The target was a bacterial EfeO-type cupredoxin-like domain-containing protein.

Target sequence: MSSYTESDLPVDVHHGEIITLADGTTVRFESNGEAKDIMVNDSFSPATTLFPGNAYTVQTAQGEYTVTCEFGDIMHIAKA

Starting antibody Fv, numbered sequentially along each chain: VH: EVQLVESGGGLVQPGGSLRLSCAASGFTFSSSFMSWVRQAPGKGLEWVSLITPSGSTEYADSVKGRFIISRDNSKNTLYLQMNSLRAEDTAVYYCARHVNGFAMDVWGQGTTVTVSS VL: DIQLTQSPSFLSASVGDRVTITCRASQGISKFLAWYQQKPGKAPKLLIYGASTLESGVPSRFSGSGSGTEFKLTISSLQPEDFATYYCQQAGDTPPLTFGQGTRLEIK

A model of the two together, with the target as the first chain:
């Protein structure tokens, strides 16, 4: 199981992995059928639910990041 | 401005090979889902293949095992390697950028592939 | 695979007419449907995505509606530049991506 940081961007995050952004914000996902529940900062509720091909902007003190839902086991994240 | 420009089309004999290229500019290519879509003369649109930002690929059944989609993010270029070509592969081939799921908001002008003995 | 069937396949209409084209999916696709316009010798142009969201720069006379398995593209007052072929596309389900067979709209 891998942990990623800001310096790894852009990166593909798989289920069970986590990325920690420059201000300490964490991002990971849970599977939701074909979609992914995007989990920011260990909240009980997902920030959003994304279907493949859709994206969500994570806003942090250090800037914005684009999280994109891919097929299967991949959440792609990059600086916006 | 966002642009896609295809190249590499031509006349090829059945069983031959051809490699199409699509040069992208004006957007972050490496974060985009990209597709090839073809249109046979006088016919409708047919999706051919898709590649994700991570490099995962999908193919229409009609081309599986014969066509290979790839990308070179350092050159902002999408490719389609077409092998074992058949007469029914004759078409205009478009590259397209996906947005908001799998809608395609930007298309190239197309490049023509003719497979004929 | 999800099959999309457009009706009608061919439509003759006059400038100023209200035109509706229907797209039916073989399975539910929620609102993940796009509409395209294509003129001869040109690439398709995206008109509508998400069943009802108008792409930037597309005239407001175009509108989309529907969800699940039945979708409609409407042109409220047909203009000369609207004579073209129109395609629907399932745009948010898993591959393979599929298009309708097209609807050719010609001048009466």

All structures and binding outcomes were predicted computationally, and none was measured.

## Mutant 1

Bearing heavy S54L + light T94R, the binder was predicted to bind much less strongly than the starting design, the first template. Heavy Ser54 in CDR-H2 had hydrogen-bonded to target Glu70 through both backbone and side chain, while light Thr94 in CDR-L3 only grazed the target. The mutant had no reliable pose. Leucine lacks serine's hydroxyl, a plausible cause, although the edits were not separated.

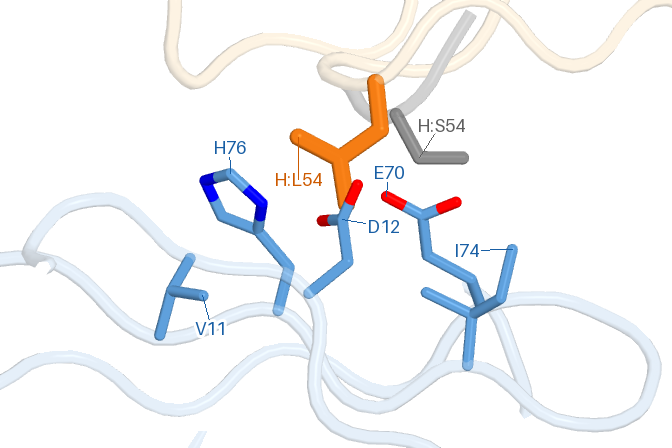
Heavy S54L, overlaid on the template's pose near target Glu70 and Ile74, with the old side chain gray, the new one orange and target residues blue. These views use one predicted model apiece and draw its polar contacts as dashes; some don't hold up in repeat predictions, and the text doesn't count them.

## Mutant 2

Carrying heavy P53M + light T94R, the binder was probably weaker than the template. Heavy Pro53 had rested against target Glu70 and His76, and the mutant could not be placed with confidence. Losing the rigid proline may have unsettled CDR-H2, but light Arg94 could also have contributed.

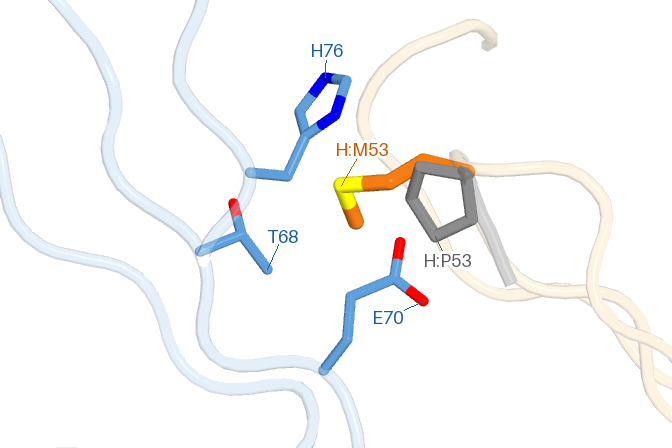
Heavy P53M beside target Thr68, Glu70 and His76.

## Mutant 3

The heavy M104F mutant's predicted grip on the target was looser than before. Heavy Met104 in CDR-H3 had made no lasting target contact, so the contacts did not explain why the pose became uncertain.

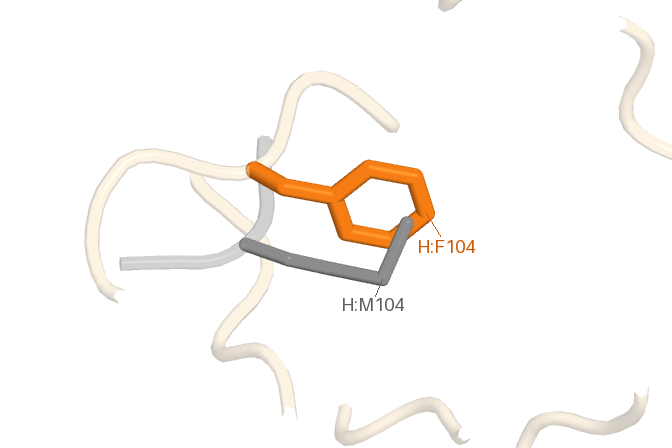
Heavy M104F, with no target residue close enough to draw.

## Mutant 4

Engineered into the template, light D93T + T94K tightened predicted binding. Light Asp93 had made no steady contact, whereas Thr93 hydrogen-bonded to target Glu34 and packed against it, Phe51 and Pro52, all in loops. Light Lys94 only brushed target Phe71. Removing a negative charge and adding a positive one near Glu34 may both have helped. The pair was carried forward.

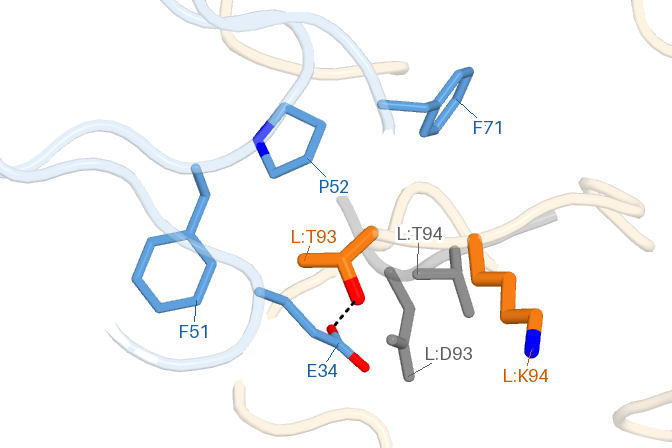
Light D93T + T94K near target Glu34, Phe51, Pro52 and Phe71.

## Mutant 5

With heavy A103T + light A91G, the binder was predicted to bind more strongly. Neither CDR3 position steadily touched the target before or after, suggesting an indirect effect. Heavy Phe33 and Leu50 gained packing against target Phe71, while heavy Phe102 lost target Gly53, light Phe32 lost target Phe51, and light Thr93 lost target Pro52. This mutant became the template.

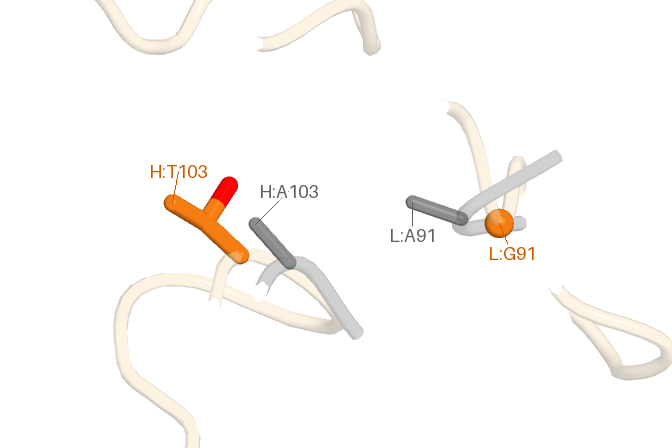
Heavy A103T + light A91G, with no target residue close enough to draw.

## Mutant 6

Carrying light K31G, the binder was predicted to be about as strong as the template. This CDR-L1 position had no stable target contact as either residue. A salt bridge appeared between light Lys94 and target Glu34 without evident benefit, and the edit was not kept.

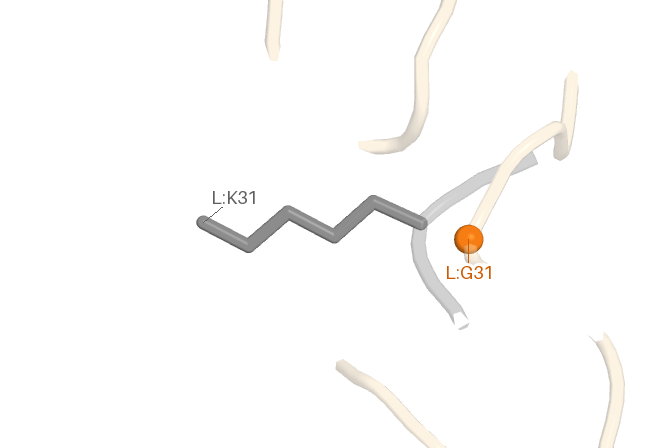
Light K31G, with no target residue close enough to draw.

## Mutant 7

The modelled grip of heavy P53H + G101L was far looser than before. Heavy Pro53 had contacted target Glu70 and His76, and heavy Gly101 in CDR-H3 had formed a backbone-to-backbone hydrogen bond with target Gly53. No dependable pose remained. Such a close backbone approach may leave little room for leucine, though either edit could have been responsible.

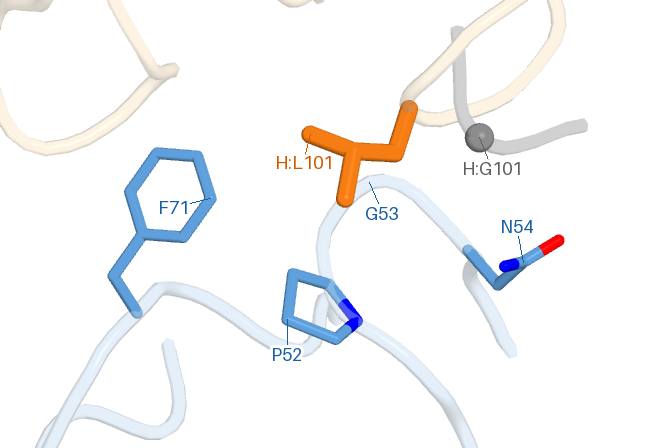
Heavy G101L, overlaid on the template's pose near target Pro52, Gly53, Asn54 and Phe71.

## Mutant 8

Introduced into the template, heavy F33Q + S54L greatly loosened predicted binding. Heavy Phe33 in CDR-H1 had covered target strand residues Gly53, Thr68, Glu70 and Phe71, and heavy Ser54 had hydrogen-bonded to Glu70. The pair removed both an aromatic surface and a hydroxyl, which probably explained the lack of a convincing pose.

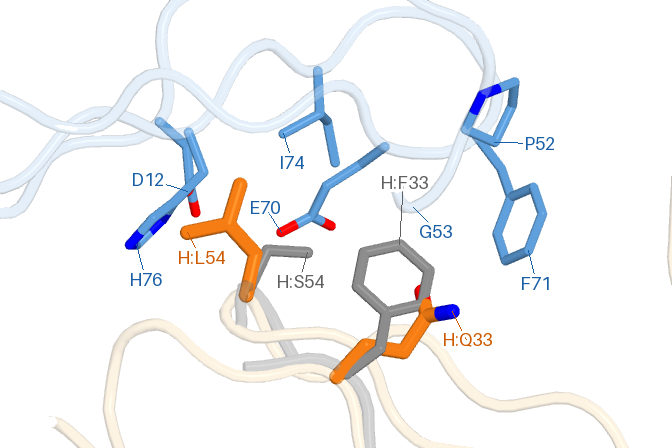
Heavy F33Q + S54L, overlaid on the template's pose near target Gly53, Glu70, Phe71 and Ile74.

## Mutant 9

Bearing heavy S56W + F102M, the binder was expected to bind more strongly. Heavy Ser56 in CDR-H2 had scarcely reached target Glu70 and Ile74, whereas Trp56 lay against Phe71, Gly72 and Ile74, a largely nonpolar patch suited to a broad ring. Heavy Met102 kept the contact with target Phe71 and added Pro52, and light Phe32 regained target Phe51. Both edits were retained, their separate contributions unresolved.

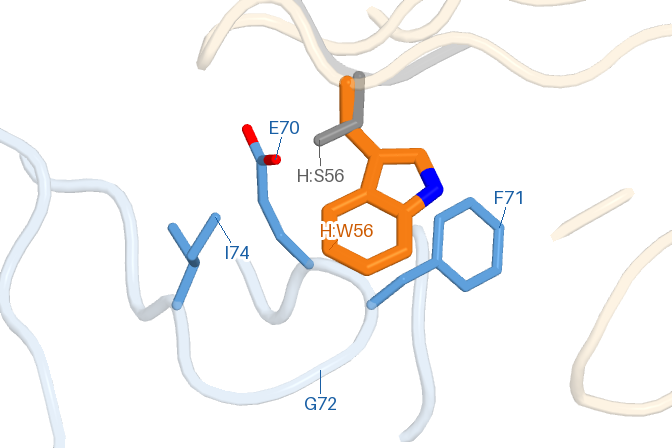
Heavy S56W beside target Glu70, Phe71, Gly72 and Ile74.

## Mutant 10

Carrying heavy S31L, the binder was probably stronger than the template. Heavy Ser31 in CDR-H1 had only skimmed target Ala78, while Leu31 packed against Thr66, its longer nonpolar side chain apparently reaching further across the strands. Heavy Ser54 shifted its packing from target Ile74 to Glu70, and light Thr93 recovered target Pro52. This mutant became the template.

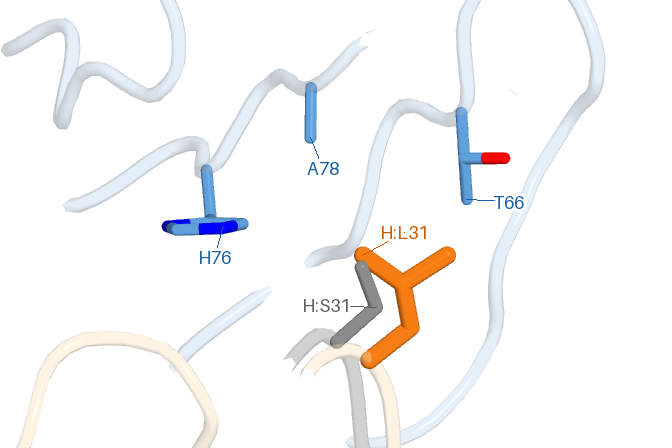
Heavy S31L near target Thr66, His76 and Ala78.

## Mutant 11

The computed grip of heavy L31N + G101N was much looser than before. Polar heavy Asn31 gave up the packing on target Thr66 and only grazed His76 and Ala78. Heavy Asn101 preserved the backbone hydrogen bond to target Asn54, but heavy Met102 and light Thr93 both lost target Pro52. The reduced nonpolar contact may account for the decline.

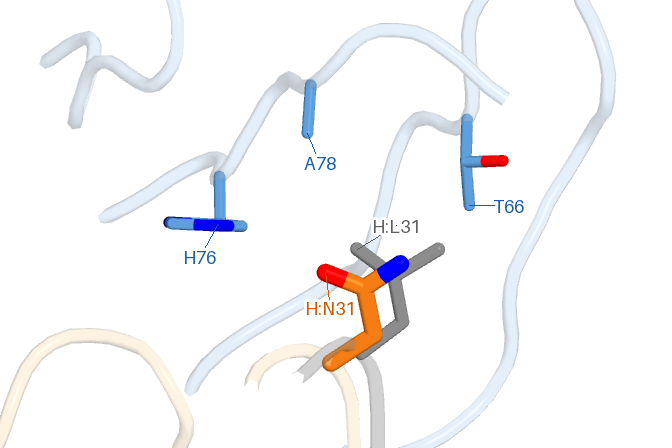
Heavy L31N near target Thr66, His76 and Ala78.

## Mutant 12

Engineered into the template, light F32W + T93E sharply weakened predicted binding. The bulkier light Trp32 lost the contact that Phe32, in CDR-L1, had made with target Phe51. Light Glu93 still met target Glu34 and Phe51 but no longer Pro52. It also returned a negative charge to the vicinity of Glu34, where repulsion was plausible.

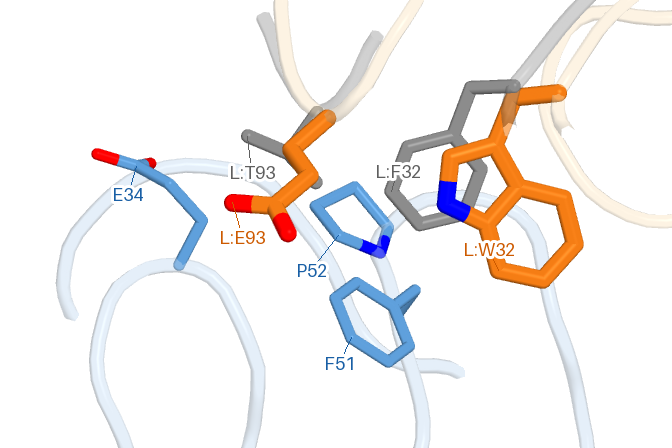
Light F32W + T93E near target Glu34, Phe51 and Pro52.

## Mutant 13

Bearing heavy S54G, the binder was predicted to bind far less strongly. Glycine kept the backbone hydrogen bond to target Glu70 but lost serine's side-chain hydrogen bond and packing there. This single edit suggested that the hydroxyl itself mattered, consistent with both mutants containing heavy S54L.

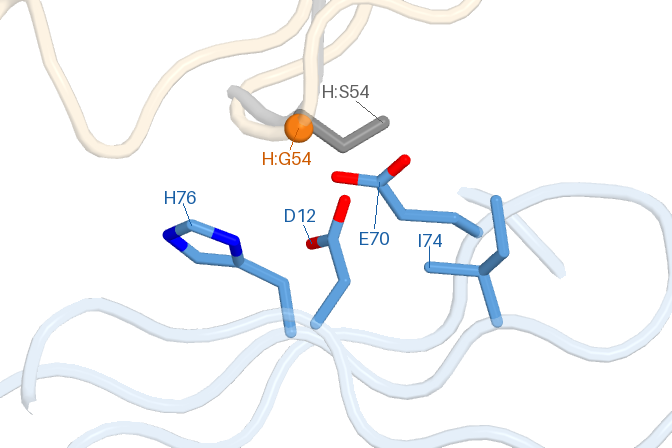
Heavy S54G near target Asp12, Glu70, Ile74 and His76.

## Mutant 14

Carrying light P95W, the binder was probably much weaker than the template. Light Trp95 in CDR-L3 contacted target Phe71, as proline had. However, heavy Leu50 lost target Phe71, heavy Met102 lost target Pro52, and light Thr93 lost target Phe51, while heavy Phe33 gained target Thr68. The large ring may have crowded its neighbors around Phe71.

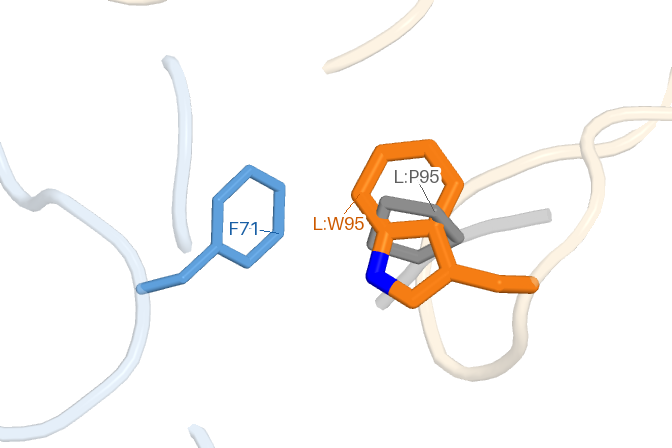
Light P95W beside target Phe71.

## Mutant 15

The predicted grip of heavy L31T + light F32L was looser than before. The shorter heavy Thr31 left target Thr66 and barely reached Thr68 and Ala78. Light Leu32 lost target Phe51, and light Thr93 lost target Pro52. New packing by heavy Phe33 and Ser54 apparently did not compensate.

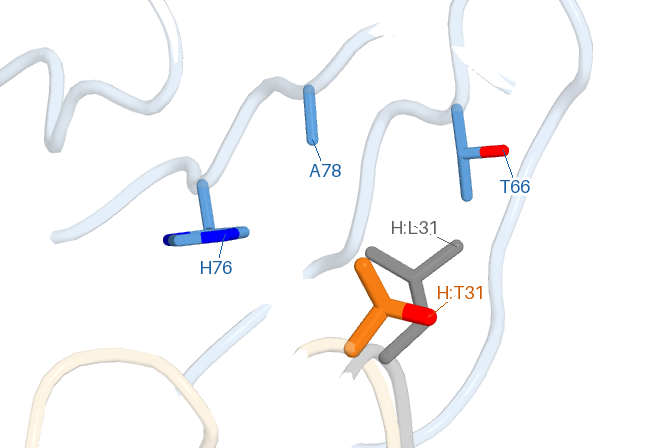
Heavy L31T near target Thr66, His76 and Ala78.

## Mutant 16

Introduced into the template, heavy P53S + W56I greatly loosened modelled binding. Heavy Pro53 had rested on target His76, and heavy Trp56 on target Phe71, Gly72 and Ile74. The mutant had no trustworthy pose, perhaps because CDR-H2 lost both rigidity and contact surface.

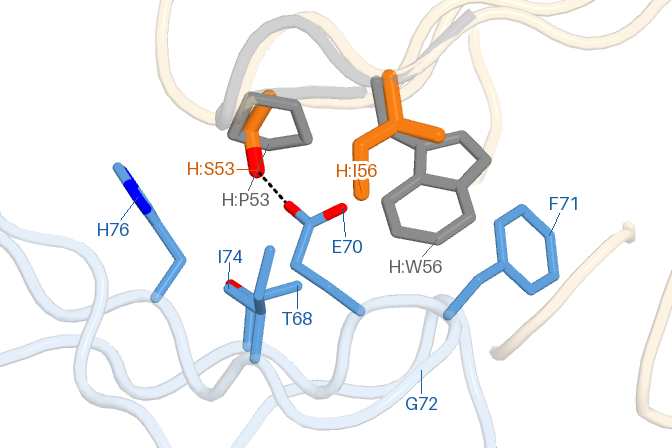
Heavy P53S + W56I near target Glu70, Phe71, Gly72, Ile74 and His76.

## Mutant 17

With heavy W56L, the binder was expected to bind much less strongly. Heavy Leu56 made only glancing contact with target Glu70, Phe71 and Ile74, and heavy Ser54 lost its packing against Glu70. Hydrophobicity alone therefore seemed insufficient, and the patch probably needed tryptophan's breadth.

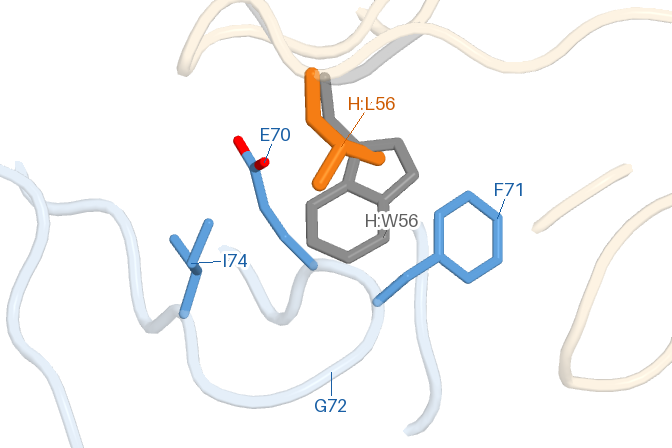
Heavy W56L beside target Glu70, Phe71, Gly72 and Ile74.

## Mutant 18

Carrying heavy P53Y, the binder was probably far weaker than the template. Heavy Pro53 had packed against target His76, and tyrosine left no credible pose. Every mutant replacing this proline, whether with a small or large residue, had fared worse, suggesting a role in shaping CDR-H2, although only this one isolated the position.

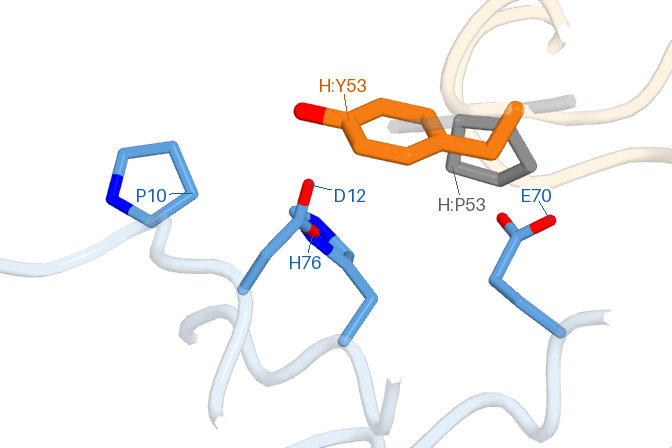
Heavy P53Y near target Pro10, Asp12, Glu70 and His76.

## Overall best design

Mutant 10 was the best design, with a confidently modelled interface and much stronger predicted binding than the starting design. It carried heavy S31L + S56W + F102M + A103T and light A91G + D93T + T94K.

Final sequence: VH: EVQLVESGGGLVQPGGSLRLSCAASGFTFSLSFMSWVRQAPGKGLEWVSLITPSGWTEYADSVKGRFIISRDNSKNTLYLQMNSLRAEDTAVYYCARHVNGMTMDVWGQGTTVTVSS VL: DIQLTQSPSFLSASVGDRVTITCRASQGISKFLAWYQQKPGKAPKLLIYGASTLESGVPSRFSGSGSGTEFKLTISSLQPEDFATYYCQQGGTKPPLTFGQGTRLEIK

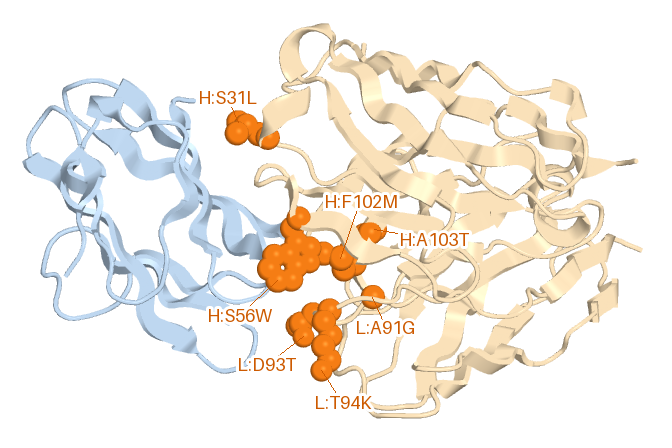
The final complex, with the target pale blue, the binder pale orange and side chains differing from the start as orange spheres.

## What the predictions favored

The predicted interface centered on target Glu70 and Phe71. At Glu70, the predictions favored small hydroxyl-bearing residues, heavy Thr52 and Ser54, with heavy Pro53 between them resting on target His76. Around Phe71, they favored nonpolar side chains: heavy Phe33, Leu50 and Met102, compact light Pro95, and a broad heavy Trp56 extending over target Gly72 and Ile74.

At the edges, they favored heavy Leu31 against target Thr66, heavy Gly101 with its backbone bonded to target Asn54, light Phe32 against target Phe51, and neutral light Thr93 beside target Glu34.

They disfavored replacing heavy Pro53, Ser54 or Met104, shrinking heavy Trp56, and adding bulk at light position 95. On the weaker evidence of paired edits, they also disfavored polar residues at heavy positions 31 and 33, replacing heavy Gly101 or light Phe32, and an acidic side chain facing target Glu34.